The target was a histidine kinase from Catenovulum, or possibly one domain of it. The site lay mostly on helices, combining hydrophobic side chains with charged and polar neighbours.

Target sequence: MVIDKADALERLAGNEQLFVMLVNKFTDQYKNSTQEVANLVSSGQLKDAAVLVHSIKGAAGNLSMIELYNHAKALEAELRAENTAVDSMLTDFSQALQAVIDETSSW

Starting nanobody (VHH): QVQLVESGGGLVQAGGSLRLSCAASGFKVGSYDMYWYRQAPGKEREWVAAIIIFFGSTEYADSVKGRFTISRDNAKNTVYLQMNSLKPEDTAVYYCYVTRKSKYWGQGTQVTVSA

Here is the predicted structure of the unmutated complex.
């Protein structure tokens, strides 16, 4: 499930306007984040990459972006362990982030 | 135990200002998203303002944007709603809200704006 809208709306007391505003702010802020994470990993800046992925994980969890949350969690764990063999996880993370952007593009 | 206590409501003429306070206990206001909602008689409760931690931002309903400001004081564990240029349509009970493991509402504070 890309976004569990019902779960998010229950936490916001049914406030769809706020939910849509927060999703739009999310996609505006993180639309280039796959490339930013990849650049940080390739330059050996694994702690900085983990910090960025952690921020995306936190926001995804709060907005009920289920698949993105799970892939961000897995990727963050490997980056904090200083593992550089993360190409498949970067791909999964990138696809999950793009799925959120695509699903919410008409909001 | 989580508790939210609103204060600062009252009667004010249109064009006036009020500052509402939401004193929190049982958690740190700096660690959670905090919200103001309001409910006018005969209407459904509506969102007014929010502090969103993960974006470091404040957000407002269109009807209050530019007139209301949400803020917090972490040392006093209190959230504020500064309401300026008040209109009769702002008349409502104002509620502070937080969601953590459960949803928590304050008891509300009445704001009445006379023409």
């Amino acid at each position: 499930m890309v976004i569990d809208k019902a779960d998010a709306l229950e936490r916001l007391a049914g406030n769809e306007q706020l939910f849509v505003m927060l999703v739009n702010k999310f996609t505006d802020q993180y639309k280039n984040s796959t490339q930013e994470v990849a650049n940080l990993v390739s330059s050996g800046q694994l702690k900085d990459a983990a910090v960025l992925v952690h921020s995306i994980k936190g926001a995804a969890g709060n907005l009920s972006m289920i698949e993105l949350y799970n892939h961000a969690k897995a990727l963050e764990a490997e980056l904090r362990a200083e593992n550089t063999a993360v190409d498949s996880m970067l791909t999964d993370f990138s696809q999950a982030l793009q799925a959120v952007i695509d699903e919410t593009s008409s909001w | 135990q989580v508790q939210l206590v609103e204060s600062g409501g009252g009667l004010v003429q249109a064009g006036g200002s009020l500052r509402l306070s939401c004193a929190a206990s049982g958690f740190k206001v700096g660690s959670y998203d905090m919200y103001w909602y309001r409910q006018a008689p005969g209407k459904e409760r509506e969102w007014v303002a929010a502090i969103i931690i993960f974006f470091g931002s404040t957000e407002y309903a269109d009807s209050v944007k530019g007139r209301f400001t949400i803020s917090r004081d972490n040392a006093k564990n209190t959230v504020y709603l500064q309401m300026n240029s008040l209109k009769p349509e702002d008349t409502a009970v104002y509620y502070c809200y937080v969601t953590r493991k459960s949803k928590y509402w304050g008891q509300g504070t009445q704001v009445t704006v006379s023409a």

Every structure and binding effect described here was predicted by computation, not measured. Numbering runs sequentially along each chain rather than following an antibody scheme. Each mutant was made from, and compared with, the incumbent, meaning the best design up to that point.

## Mutant 1: Tyr35Pro/Phe54Tyr/Ser57Ala/Lys103Phe

In the starting binder, Tyr35 of CDR1 rested against target Leu12 and Leu18. In CDR2, Phe54 met target Ala59, Asn62 and Leu63, while Ser57 grazed target Lys25. Lys103 of CDR3 held target Glu10 through a salt bridge and a backbone hydrogen bond.

Computed binding went down sharply, and the complex could not be modelled reliably. Proline may have disturbed the strand at position 35, but no single mutation could be blamed.

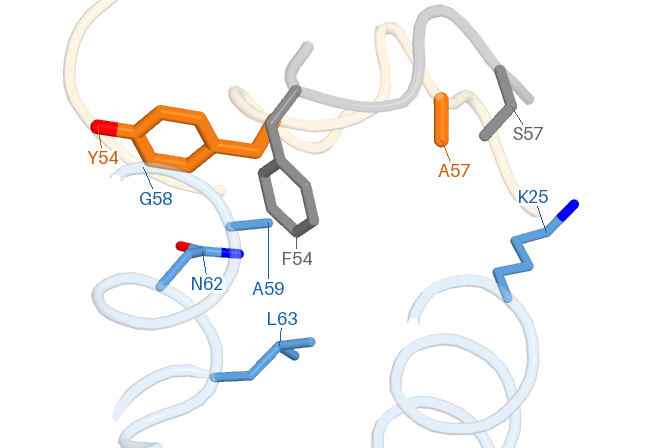
Phe54Tyr and Ser57Ala near target Lys25, Ala59, Asn62 and Leu63, with old side chains gray, new ones orange and target residues blue. Each close-up shows one of several predicted models, with close polar atoms joined by dashes; the text counts only contacts that most of the models share.

## Mutant 2: Ala50Leu/Ser57Met/Glu59Asp/Lys103Trp

In CDR2, Ala50 and Ser57 only brushed target Leu18 and Lys25, respectively. Glu59 lay against target Leu18 and Met21 and formed a salt bridge with Lys25, as binder Lys103 did with target Glu10.

This mutant was predicted to bind far worse, with no dependable placement. Shortening one charged side chain and replacing the other may have cost both salt bridges.

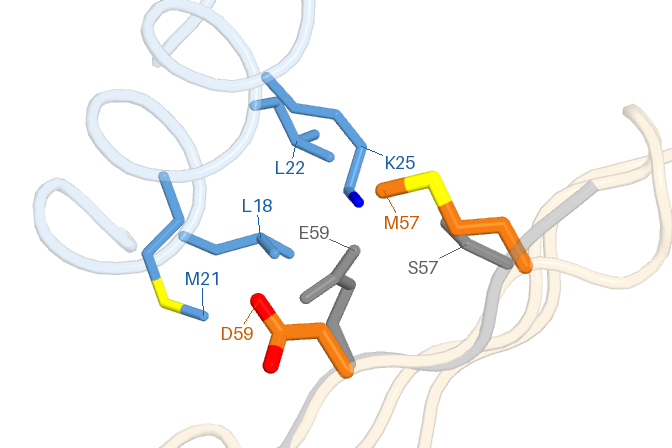
Glu59Asp and Ser57Met, overlaid on the incumbent's pose, beside target Leu18, Met21, Leu22 and Lys25.

## Mutant 3: Thr99Tyr

Thr99 in CDR3 scarcely reached target Arg11. Predicted affinity increased, and Thr99Tyr was carried forward.

The tyrosine lay against target Glu10 and Arg11, and binder Tyr97 also settled against Arg11, although Lys103 lost its backbone hydrogen bond. The ring probably covered the carbon-rich stems of those charged target residues, which threonine was too short to do.

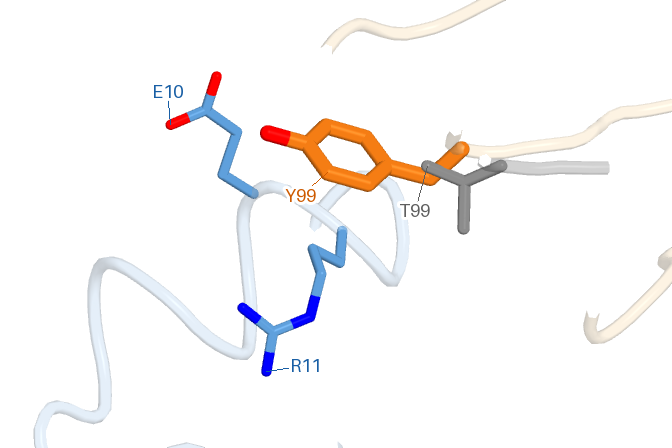
Thr99Tyr beside target Glu10 and Arg11.

## Mutant 4: Phe54Ile/Phe55Pro/Tyr99Val/Lys103Ile

Phe54 covered the target's Ala59 patch, and its neighbour Phe55 met target Leu22, Lys25 and Phe26. Tyr99 and Lys103 both leaned on target Glu10.

Predicted affinity decreased steeply, leaving no trustworthy contacts to inspect. Removing three aromatic rings probably stripped too much surface from the two loops.

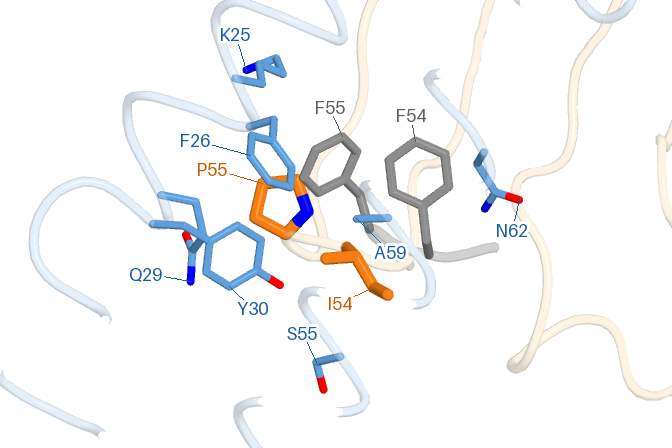
Phe54Ile and Phe55Pro near target Lys25, Phe26, Ala59 and Asn62.

## Mutant 5: Tyr35Arg/Phe54Leu

Tyr35 sat on target Leu12 and Leu18, and Phe54 on target Ala59, Asn62 and Leu63. The pair of mutations sent computed binding far down, and the binder's position became uncertain. A charge against two leucines was a plausible cause, though the smaller side chain at 54 could have contributed.

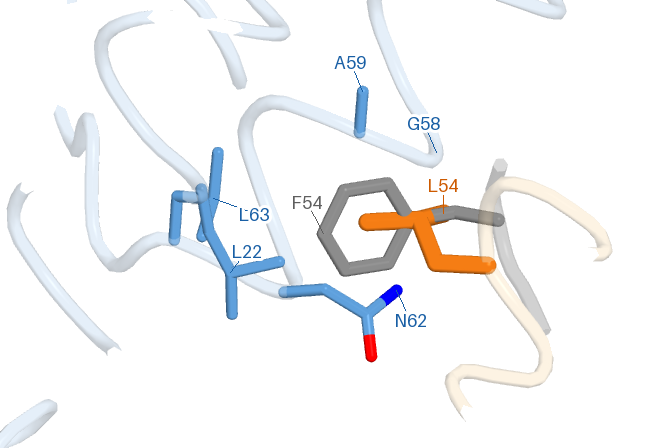
Phe54Leu among target Leu22, Gly58, Ala59, Asn62 and Leu63.

## Mutant 6: Tyr35Arg/Tyr97Ser

While Tyr35 covered the two leucines, Tyr97 of CDR3 hydrogen-bonded to the backbone of target Glu10 and Arg11 and lay against Arg11 and Ala13.

The result was predicted to bind much worse, and no convincing complex emerged. Serine kept a hydroxyl but presumably lacked the reach for those bonds, while arginine again suited the leucines poorly.

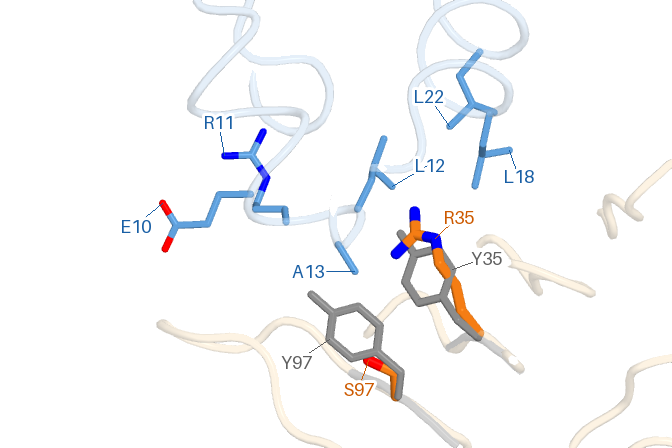
Tyr35Arg and Tyr97Ser, overlaid on the incumbent's pose, near target Glu10 to Ala13 and Leu18.

## Mutant 7: Ile52Trp/Phe55His/Tyr97Arg/Tyr99Glu

Ile52 and Phe55 of CDR2 shared target Leu22, and both tyrosines engaged target Glu10 and Arg11. Computed binding fell a long way, without a reliable geometry. Crowding at position 52 or exchanging aromatic surface for charge could each have been responsible.

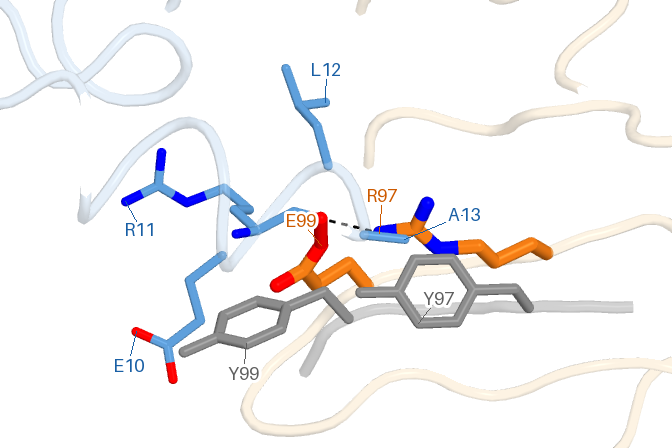
Tyr97Arg and Tyr99Glu beside target Glu10, Arg11, Leu12 and Ala13.

## Mutant 8: Ile52Trp/Tyr99Asp

Ile52 touched target Leu22, and Tyr99 spanned target Glu10 and Arg11. Predicted affinity decreased greatly, and the binding mode was unresolved. Tryptophan may have been too bulky, and aspartate may have repelled Glu10, but neither was tested alone.

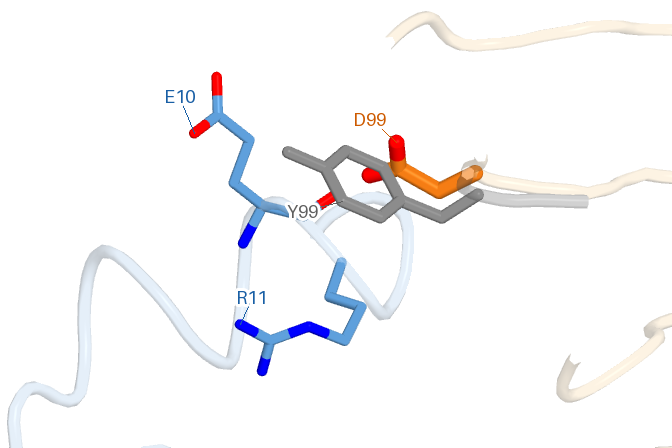
Tyr99Asp next to target Glu10 and Arg11.

## Mutant 9: Tyr35Trp/Phe54Tyr

Both positions stayed aromatic: Tyr35 had faced target Leu12 and Leu18, and Phe54 target Ala59, Asn62 and Leu63. The mutant was predicted to bind worse.

The new rings kept those partners, but framework Trp47 lost target Asn15, and Tyr97 lost target Ala13. The extra bulk perhaps nudged the binder out of its close fit.

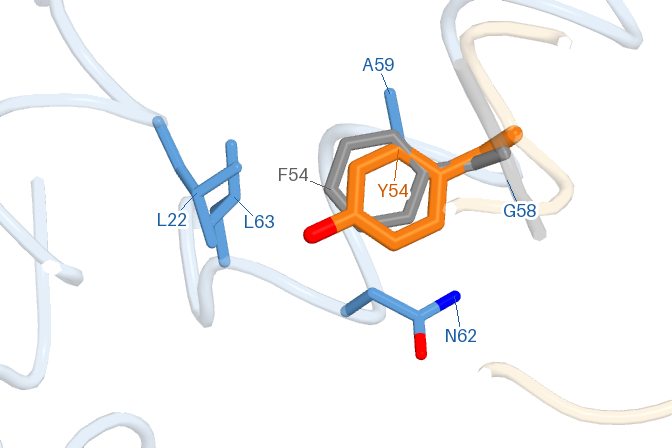
Phe54Tyr among target Leu22, Gly58, Ala59, Asn62 and Leu63.

## Mutant 10: Ala50Leu/Phe55Val

Ala50 hardly met target Leu18, whereas Phe55 engaged target Leu22, Lys25 and Phe26. Computed binding went down heavily.

Leu50 now reached target Leu22, and Val55 moved to target Gln29. Binder Phe54 exchanged target Asn62 and Leu63 for Lys25 and Phe26. Redistributing bulk apparently shifted CDR2 across the site, and the new contacts did not make up for the old.

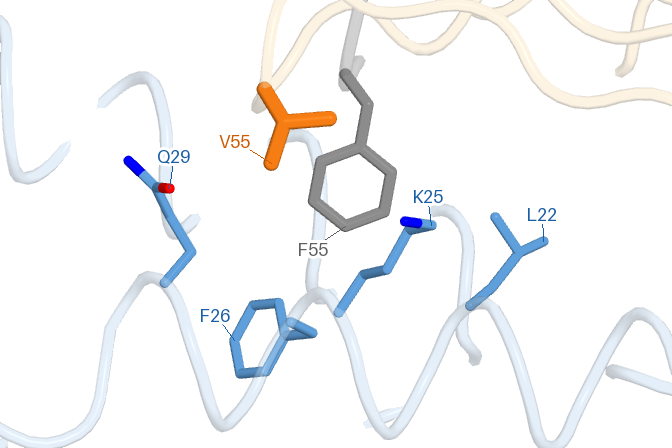
Phe55Val near target Leu22, Lys25, Phe26 and Gln29.

## Mutant 11: Glu59Pro/Tyr99Lys

In the incumbent, Glu59 touched target Met21, and Tyr99 target Glu10 and Arg11. Predicted affinity decreased. Pro59 met target Leu18 instead, and Lys99 kept only Arg11, so lost coverage at either position could have mattered.

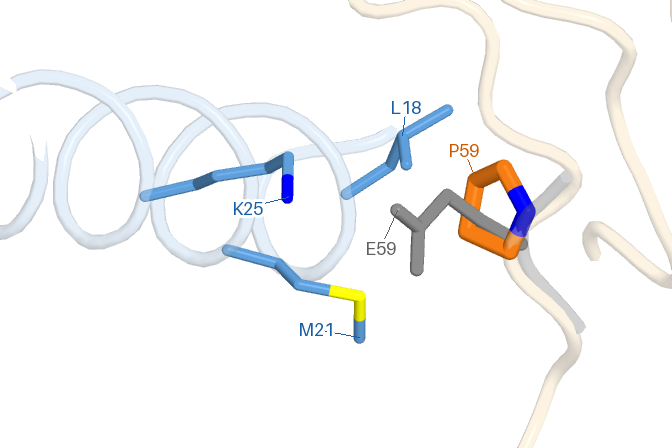
Glu59Pro beside target Leu18, Met21 and Lys25.

## Mutant 12: Ala50Gly/Phe55Val/Glu59Asp/Tyr97Arg

The three CDR2 residues faced the target helix from Leu18 to Phe26, while Tyr97 held the target backbone at Glu10 and Arg11.

This combination was predicted to bind far worse and could not be placed with confidence. Trimming CDR2 while replacing Tyr97 likely loosened both sides of the interface.

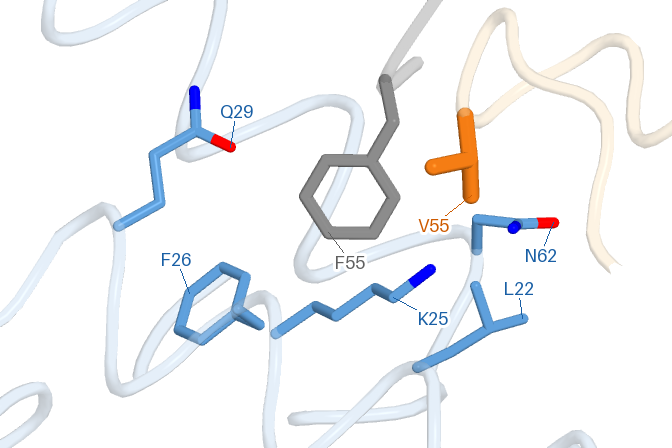
Phe55Val with target Leu22, Lys25, Phe26, Gln29 and Asn62.

## Mutant 13: Phe54Pro/Lys103Gln

Phe54 occupied the target's Ala59 patch, and Lys103 lay against target Glu10. Computed binding went down.

Pro54 merely skimmed target Ser55, and binder Phe55 lost target Leu22 and Lys25. Gln103 hydrogen-bonded to the Glu10 backbone, but the disruption of CDR2 seemed to outweigh that.

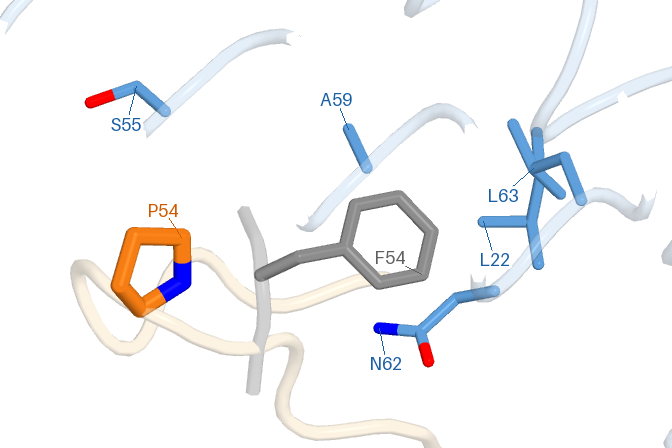
Phe54Pro near target Leu22, Ser55, Ala59, Asn62 and Leu63.

## Mutant 14: Tyr99Lys

Only the ring covering target Glu10 and Arg11 was replaced, and predicted affinity decreased. Lysine touched Arg11 alone and made no salt bridge with Glu10. As with threonine, this suggested that the position benefited from a broad ring, for which a potentially complementary charge was no substitute.

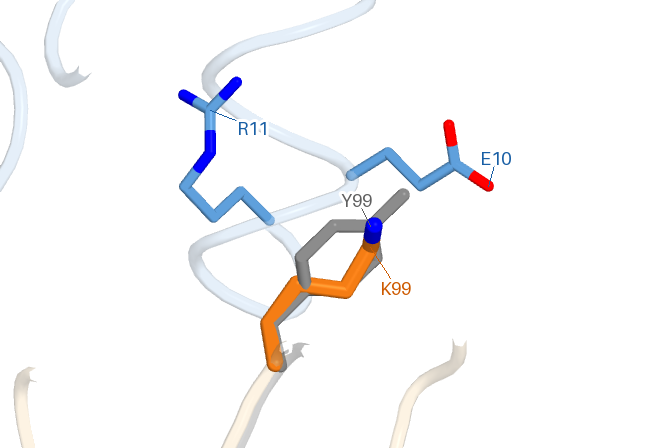
Tyr99Lys beside target Glu10 and Arg11.

## Mutant 15: Asp33Ser/Phe55Leu

Asp33 of CDR1 grazed target Asn62, and Phe55 sat against target Leu22, Lys25 and Phe26. This mutant was predicted to bind better and became the incumbent.

Leu55 kept those partners, Ser33 made no persistent contact, and Trp47 lost target Asn15. Leucine may have fitted more comfortably while retaining reach that valine lacked, or removing a charge at the rim may have helped. The contacts did not settle which.

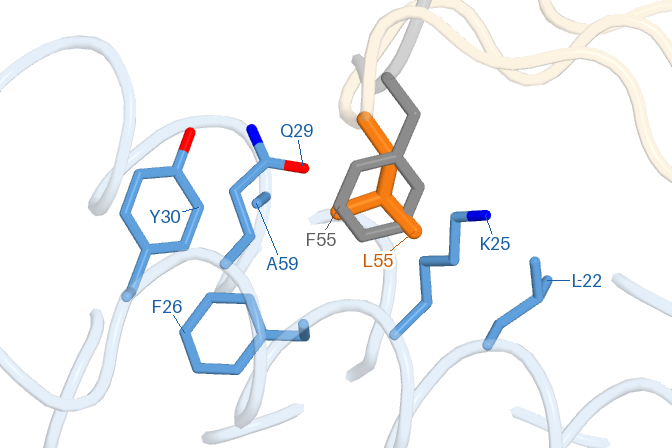
Phe55Leu among target Leu22, Lys25, Phe26, Gln29, Tyr30 and Ala59.

## Mutant 16: Thr58Leu/Lys101Arg/Ser102Arg/Lys103Gln

Thr58 in CDR2 and Lys101 and Ser102 in CDR3 had no lasting target contacts, while Lys103 formed a salt bridge with target Glu10. Computed binding went up, and all four mutations were kept.

Gln103 replaced the salt bridge with a hydrogen bond to the Glu10 backbone, and the others still made no steady contact. That exchange may have helped, but indirect effects on loop shape could not be excluded.

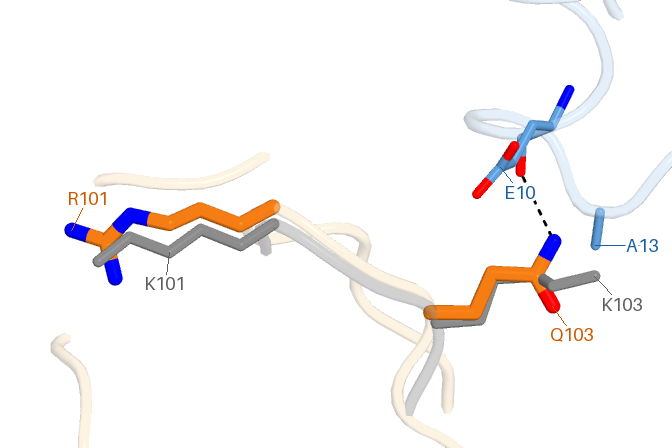
Lys103Gln and Lys101Arg with target Glu10 and Ala13.

## Mutant 17: Gly30Ser/Arg100Lys

Neither Gly30 in CDR1 nor Arg100 in CDR3 consistently touched the target. Predicted affinity was essentially unchanged, so the incumbent stayed. The replacements also made no regular contact, which probably explained the neutral result.

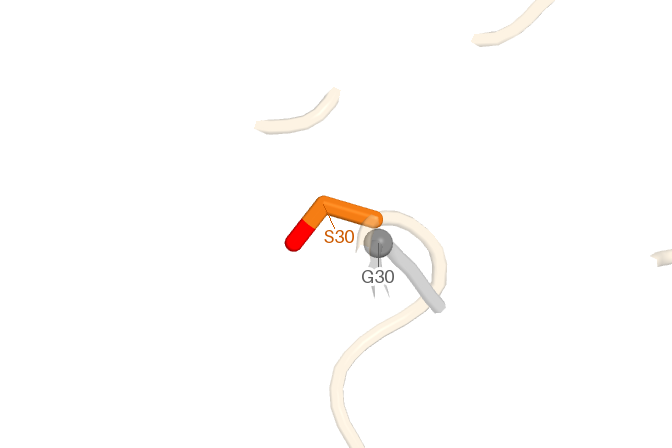
Gly30Ser, with no target residue close enough to draw.

## The best design and what the predictions favored

Mutant 16 was the best overall and was predicted to bind far better than the start, with a confidently modelled interface. It carried Asp33Ser/Phe55Leu/Thr58Leu/Thr99Tyr/Lys101Arg/Ser102Arg/Lys103Gln.

Final sequence: QVQLVESGGGLVQAGGSLRLSCAASGFKVGSYSMYWYRQAPGKEREWVAAIIIFLGSLEYADSVKGRFTISRDNAKNTVYLQMNSLKPEDTAVYYCYVYRRRQYWGQGTQVTVSA

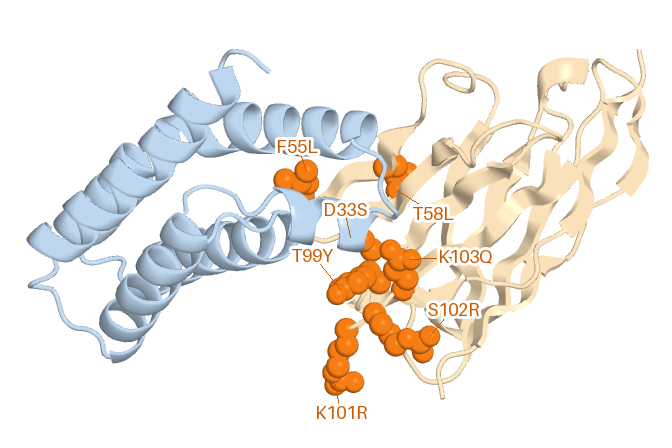
The final complex, with the target pale blue, the binder pale orange and side chains that differ from the start as orange spheres.

The predictions favored closely fitted hydrophobic side chains over the target's leucine-rich surface: binder Tyr35 on Leu12 and Leu18, Trp47 on Leu18 and Met21, Ile52 on Leu22, Leu55 on Leu22 and Phe26, and Phe54 on Ala59, Asn62 and Leu63. Binder Glu59 added a salt bridge to target Lys25.

Along target Glu10 to Ala13, they favored aromatic cover and hydrogen bonds to the backbone. Binder Tyr37, Tyr97 and Gln103 supplied the bonds, and Trp105 covered Ala13. Tyr99, lying over Glu10 and Arg11, was the only improvement isolated by a single mutation.

The predictions disfavored lysine or threonine at 99. On the weaker evidence of combined mutations, they also argued against arginine at 35 or 97, extra bulk at 50 or 52, valine at 55, replacing Phe54, and proline at the contact positions where it was tried.